The starting design is a 66-residue minibinder whose two helices lie against a DNA binding protein from an unclassified Caudoviricetes virus. All structures and binding outcomes here are computed predictions, not laboratory measurements.

Target: MAQKHTPTKAGNNLNQMRIMAGHTQQSLADAAGVSQKTISAIETGRIPFPTIQTAFSLAQALDCEPDDFMEFTFKKKPKTSTKLSSLKKKLSK

Starting design: MSKRKFLRFYRRYDRSLEEKIEDARQGNLPKNLFGLEPKSVEEALRILYDERRAARIFAEDFLAQN

Backbone model:
């Protein structure tokens, strides 16, 4: 079977995070309230930039940041905000 | 997710939408927007502006819940 898709970092991240959480595509779909077809499309790169609703639903189900499966190809995360964010995460935990 | 973290995410998301809008305005027709296949630049812009509005409403609802 030949895969003829253009994988994205976001799609690969979603796939990895889903498997690490012990989910099938269907079980993650059930937990996040999205369709399995949507998860498959994101993982294969057919949807490289999901809607905010989908991204947030997946992030909550996987207990991760929605940034991890969004393709922000134009801009990188601000470095100063990243430093402050990391410190607050440690304190808020 | 904290409100502060959510707003930072939302701002980056909205900036990415602006980039896609500008790309479409320059005549680059995207093949796929959120699973939709726009047939013209005008349709692509409508899809993008619709999501921008929906994302703003989503953000307002999220912030109001807490």
């Amino acid at each position: 079977m030949a895969q003829k898709h253009t994988p994205t970092k976001a799609g690969n991240n979603l796939n990895q995070m889903r498997i690490m959480a012990g989910h099938t595509q269907q079980s993650l779909a059930d937990a996040a309230g999205v369709s399995q077809k949507t998860i498959s499309a994101i993982e294969t790169g057919r949807i490289p930039f999901p809607t905010i609703q989908t991204a947030f639903s997946l992030a909550q189900a996987l207990d991760c940041e929605p940034d991890d499966f969004m393709e922000f190809t134009f801009k990188k995360k601000p470095k100063t905000s990243t430093k402050l964010s990391s410190l607050k995460k440690k304190l808020s935990k | 997710m904290s409100k502060r973290k959510f707003l930072r995410f939302y701002r980056r998301y909205d900036r990415s939408l602006e980039e896609k809008i500008e790309d479409a305005r320059q005549g680059n027709l995207p093949k796929n927007l959120f699973g939709l296949e726009p047939k013209s630049v005008e349709e692509a812009l409508r899809i993008l502006y619709d999501e921008r509005r929906a994302a703003r409403i989503f953000a307002e609802d999220f912030l109001a819940q807490n």

On the binder's first helix, Phe9 rests among target Ile52, Pro66, Asp67, Met70 and Phe72, while Tyr13 lies against target Phe49 and hydrogen-bonds to nearby backbone. Binder Lys5 and Arg12 form salt bridges with target Glu65 and Asp67, respectively. From the second helix, Glu51 and Phe58 both meet target Ile52. Each candidate edits the incumbent, the best binder so far.

## Positions 8, 19 and 34

Problem: What happens with glutamine in place of Arg8, leucine in place of Glu19 and tyrosine in place of Phe34?

Solution: The candidate ranks lower. On the first helix, position 8 still has no steady contact and position 19 still meets target Phe74. In the loop, Tyr34 keeps target Phe49, Pro50 and Thr51. These unchanged contacts leave the drop unexplained.

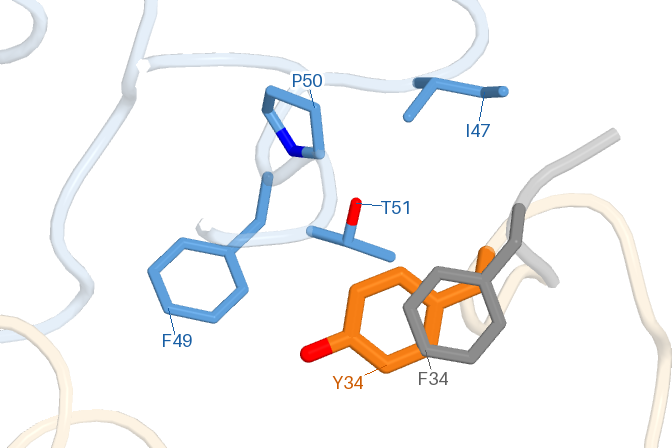
Tyrosine in place of Phe34 near target Phe49, Pro50 and Thr51, with the old side chain gray, the new one orange and the target blue. In every panel, a dashed line is a polar contact in that particular model; the text counts only contacts that most of the models share.

## Positions 9 and 17

Problem: How does the first helix take tyrosine in place of both Phe9 and Leu17?

Solution: Predicted affinity is far lower, and no reliable binding arrangement emerges. A hydroxyl may crowd Phe9's largely nonpolar site, or a ring may not fit where Leu17 met target Phe49.

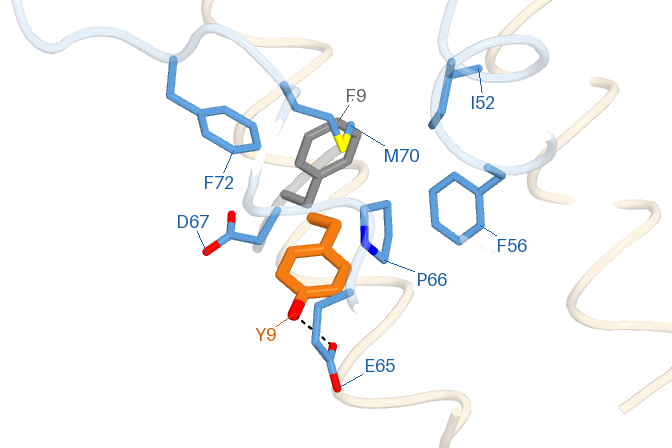
Tyrosine in place of Phe9, with target Ile52, Pro66, Met70 and Phe72.

## Positions 8 and 17

Problem: What about valine in place of Arg8 and phenylalanine in place of Leu17?

Solution: The calculation disfavors the pair. Position 8 stays clear of the target, and Phe17, though larger than leucine, only grazes target Phe49. Binder Glu51 also loses its hydrogen bond to the backbone of target Ile52, which may contribute.

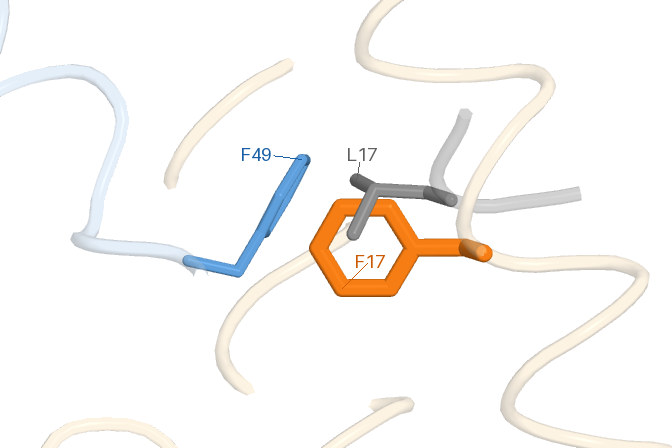
Phenylalanine in place of Leu17, beside target Phe49.

## Position 6

Problem: What does methionine in place of Phe6 do?

Solution: It is expected to enhance affinity, and this candidate becomes the incumbent. Both side chains reach from the first helix to target Phe56. Flexible methionine may settle against that ring more easily, though the contacts alone do not show why.

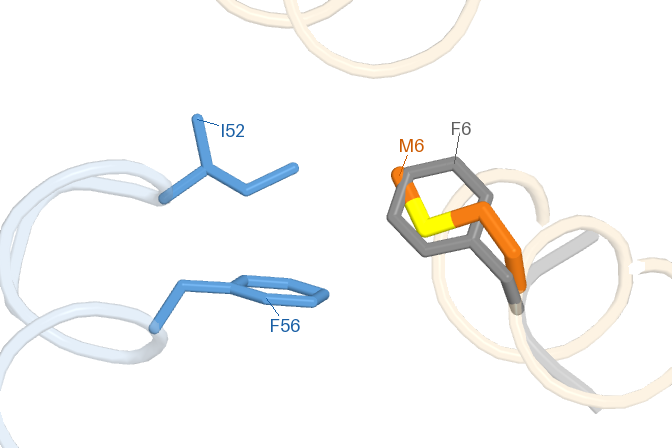
Methionine in place of Phe6 near target Ile52 and Phe56, with the old binder laid onto the new pose.

## Position 16

Problem: Does glutamate in place of Ser16 change the ranking?

Solution: It ranks about the same and is not kept. Serine met only target Phe49, whereas the longer glutamate also reaches Phe72 and hydrogen-bonds to Thr73 and the backbone of Thr73 and Phe74. Losses may offset this: binder Phe9 and Tyr13 leave target Phe72, and Tyr13 loses its bond to the backbone of target Pro50.

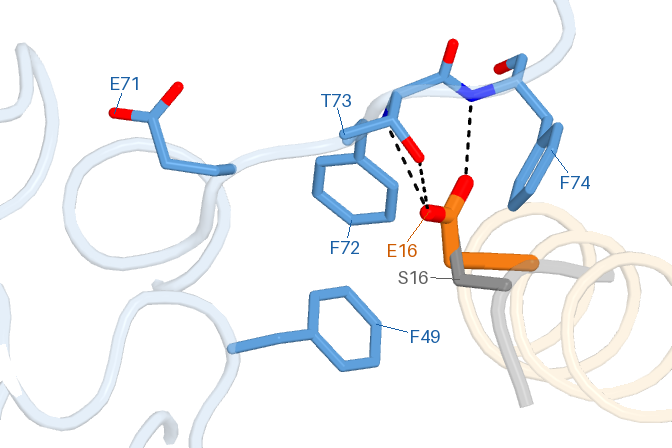
Glutamate in place of Ser16, with target Phe49, Phe72, Thr73 and Phe74.

## Position 9

Problem: How does leucine in place of Phe9 fare?

Solution: This single edit is expected to reduce affinity sharply. The binder shifts pose, and leucine keeps target Phe56 and Pro66 but loses Ile52, Asp67, Met70 and Phe72. The site seems to need a broad, flat ring as well as nonpolar character.

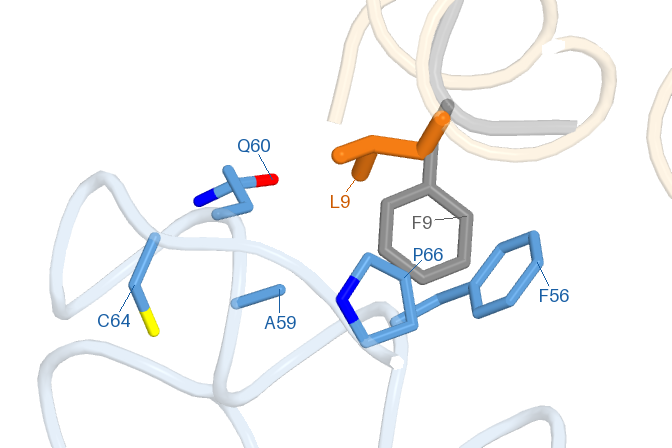
Leucine in place of Phe9 near target Phe56 and Pro66, with the old binder laid onto the new pose.

## Positions 16 and 19

Problem: What follows from glutamate in place of Ser16 together with phenylalanine in place of Glu19?

Solution: The candidate ranks higher, and both edits enter the incumbent. Glu16 again hydrogen-bonds to target Thr73, while Phe19 takes over the contact with target Phe74. Since Glu16 alone was neutral, Phe19 appears to make the difference in this setting, perhaps through ring-to-ring packing.

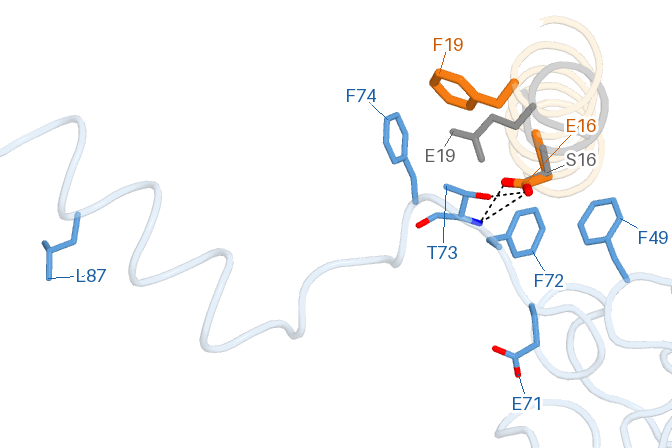
Glutamate in place of Ser16 and phenylalanine in place of Glu19, with target Phe49, Thr73 and Phe74.

## Positions 9, 17 and 51

Problem: What if there is leucine in place of Phe9, methionine in place of Leu17 and leucine in place of Glu51?

Solution: The result ranks far worse. Met17 sits more firmly on target Phe49, but Leu9 loses target Asp67 and Met70. Leu51 has no polar group for glutamate's bond to the backbone of target Ile52, and binder Tyr13 loses its bond there too.

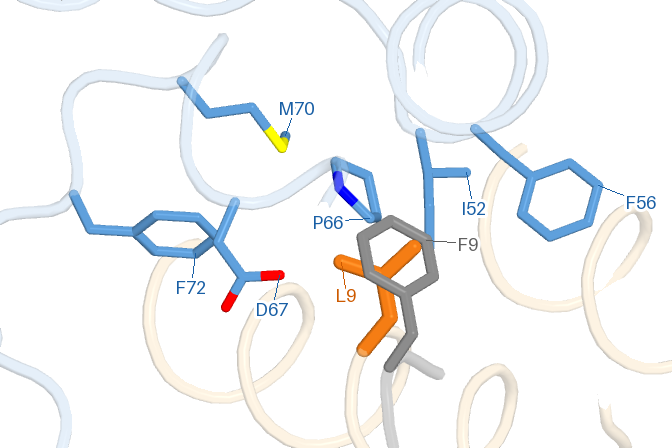
Leucine in place of Phe9, with target Ile52, Phe56, Pro66 and Met70.

## Positions 9, 12 and 51

Problem: What comes of methionine in place of Phe9, tryptophan in place of Arg12 and histidine in place of Glu51?

Solution: The calculation strongly disfavors them. Met9 keeps the ring's partners, but uncharged Trp12 gives up the salt bridge to target Asp67, and His51 loses the bond to target Ile52. These polar losses may matter, though no edit is isolated.

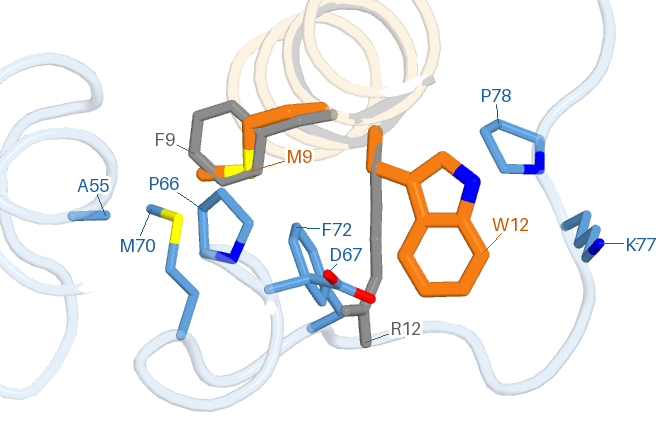
Methionine in place of Phe9 and tryptophan in place of Arg12 near target Asp67, Met70 and Phe72, with the old binder laid onto the new pose.

## Positions 12 and 16

Problem: How do lysine in place of Arg12 and phenylalanine in place of Glu16 compare?

Solution: Predicted affinity falls steeply. Lys12 preserves the salt bridge to target Asp67 but loses Lys76. Phe16 meets target Phe49, Met70 and Phe72, yet cannot hydrogen-bond to Thr73, and binder Tyr13 leaves target Phe49. The added nonpolar contact apparently does not compensate.

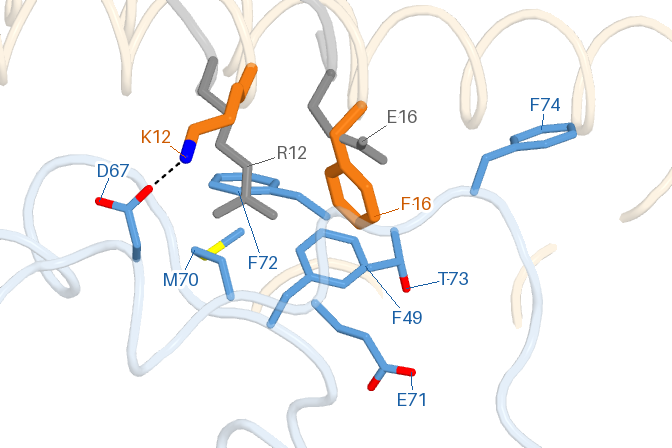
Phenylalanine in place of Glu16 and lysine in place of Arg12, with target Phe49, Asp67, Phe72 and Thr73.

## Positions 19, 20 and 58

Problem: What is the effect of glutamate in place of Phe19, arginine in place of Lys20 and leucine in place of Phe58?

Solution: This candidate ranks worse. Each position keeps its target partners: Phe74 for 19, Phe49 for 20, and Ile52, Gln53 and Phe56 for 58. Removing two aromatic rings may thin the packing, consistent with the earlier gain from Phe19.

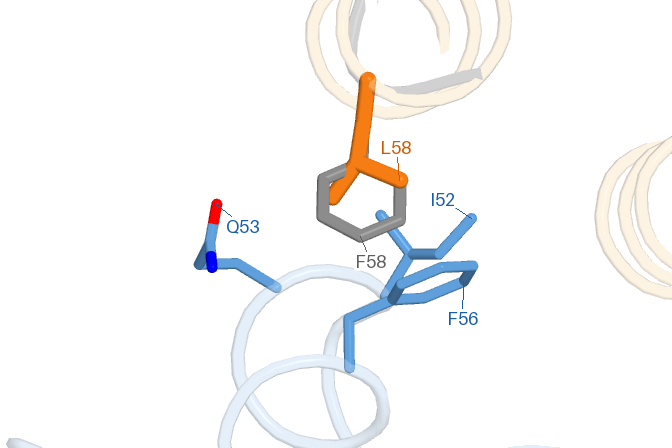
Leucine in place of Phe58 near target Ile52, Gln53 and Phe56, with the old binder laid onto the new pose.

## Positions 9, 16 and 51

Problem: Where do isoleucine in place of Phe9, alanine in place of Glu16 and lysine in place of Glu51 lead?

Solution: They are expected to reduce affinity greatly. Ile9 retains only target Pro66, and the short Ala16 only target Phe49. Lys51 reverses the charge and loses the bond to target Ile52, since lysine cannot accept a backbone hydrogen bond.

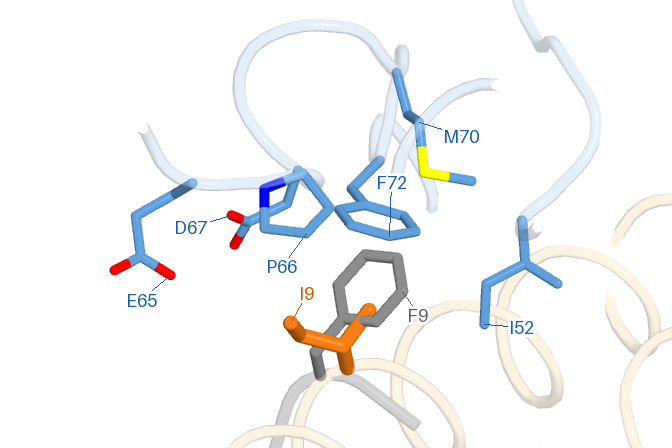
Isoleucine in place of Phe9, with target Ile52, Pro66 and Met70.

## Positions 9, 13 and 16

Problem: What happens with tryptophan in place of Phe9, proline in place of Tyr13 and lysine in place of Glu16?

Solution: The candidate ranks far lower and has no dependable pose. Proline removes tyrosine's ring and its bond to target Ile52, and may kink the first helix. Tryptophan's bulk or the reversed charge near target Thr73 could also contribute.

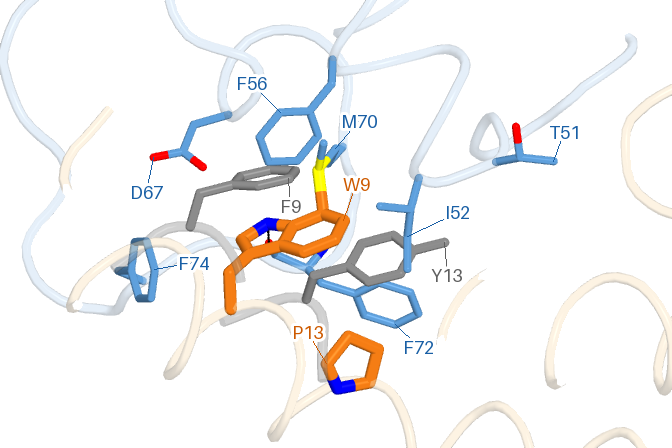
Tryptophan in place of Phe9 and proline in place of Tyr13, with target Ile52, Met70 and Phe72.

## Positions 9, 16 and 20

Problem: How about histidine in place of Phe9, glutamine in place of Glu16 and arginine in place of Lys20?

Solution: Predicted affinity is much lower. His9 hydrogen-bonds to target Glu65 and Asp67 but leaves Ile52 and Met70, while Gln16 loses target Thr73. Arg20 adds a bond to the backbone of target Glu71. The new bonds seem a poor exchange for what is lost.

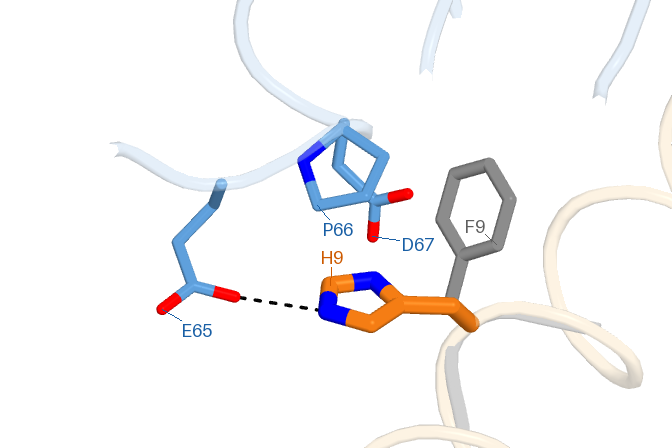
Histidine in place of Phe9 near target Glu65, Pro66 and Asp67, with the old binder laid onto the new pose.

## Positions 1, 51 and 58

Problem: What results from glutamine in place of Met1, aspartate in place of Glu51 and proline in place of Phe58?

Solution: The trio is heavily disfavored by the calculation, which cannot place the binder with confidence. Proline may disrupt the second helix, aspartate may fall short of target Ile52, and polar glutamine may suit target Phe56 and Pro66 less than the terminal methionine does.

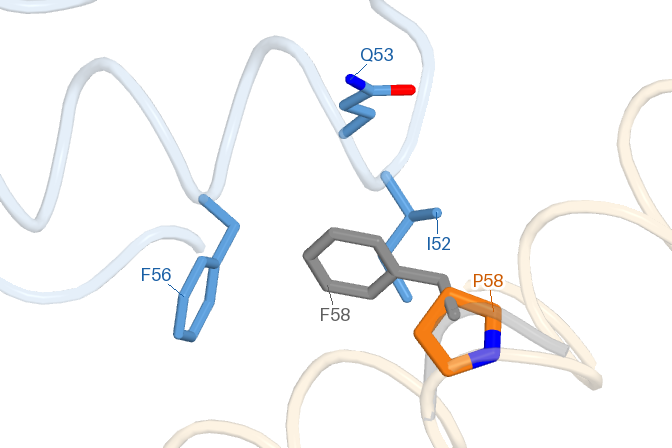
Proline in place of Phe58 near target Ile52, Gln53 and Phe56, with the variant laid onto the earlier design's pose.

## Positions 32, 62 and 63

Problem: What do threonine in place of Asn32, tryptophan in place of Phe62 and phenylalanine in place of Leu63 bring?

Solution: The candidate ranks better and becomes the incumbent. In the loop, Thr32 loses asparagine's bond to the backbone of target Arg46. On the second helix, Trp62 leaves target Phe56, and position 63 still has no steady contact. Binder Phe9 regains target Phe56, but the contacts do not clearly explain the gain.

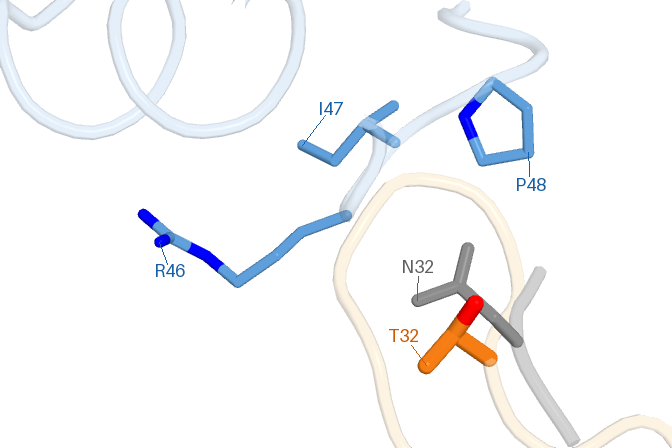
Threonine in place of Asn32, with target Arg46, Ile47 and Pro48.

## The resulting design

The best design carries Met6, Glu16, Phe19, Thr32, Trp62 and Phe63. It ranks far higher than the start, and its interface is predicted with confidence.

Final design: MSKRKMLRFYRRYDRELEFKIEDARQGNLPKTLFGLEPKSVEEALRILYDERRAARIFAEDWFAQN

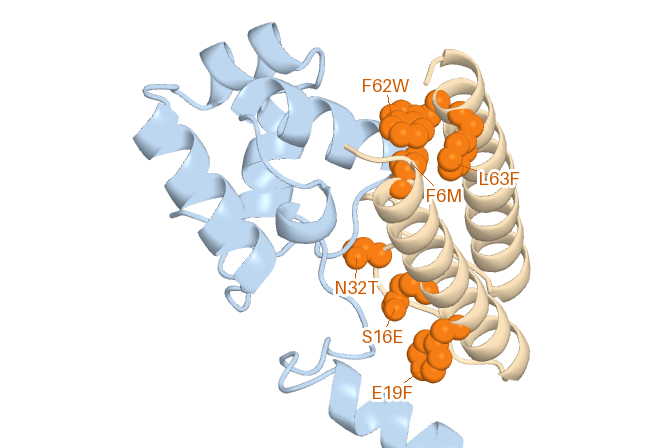
The final complex, with the target pale blue, the binder pale orange and side chains that differ from the start as orange spheres.

The predictions favor keeping binder Phe9 against the target's Ile52, Phe56, Pro66 and Met70 patch. Every candidate replacing it ranks far lower, though only leucine is tested alone. They also favor methionine at binder position 6 against target Phe56, and phenylalanine at 19 against target Phe74 when Glu16 is present.

On weaker evidence from combined edits, they favor keeping the binder's Tyr13 and Phe58 rings beside target Ile52, Arg12 for its salt bridge to target Asp67, and glutamates at 16 and 51 for hydrogen bonds to target Thr73 and Ile52. The calculation suggests avoiding proline within the binder's helices, and avoiding edits that trade these polar links for extra bulk.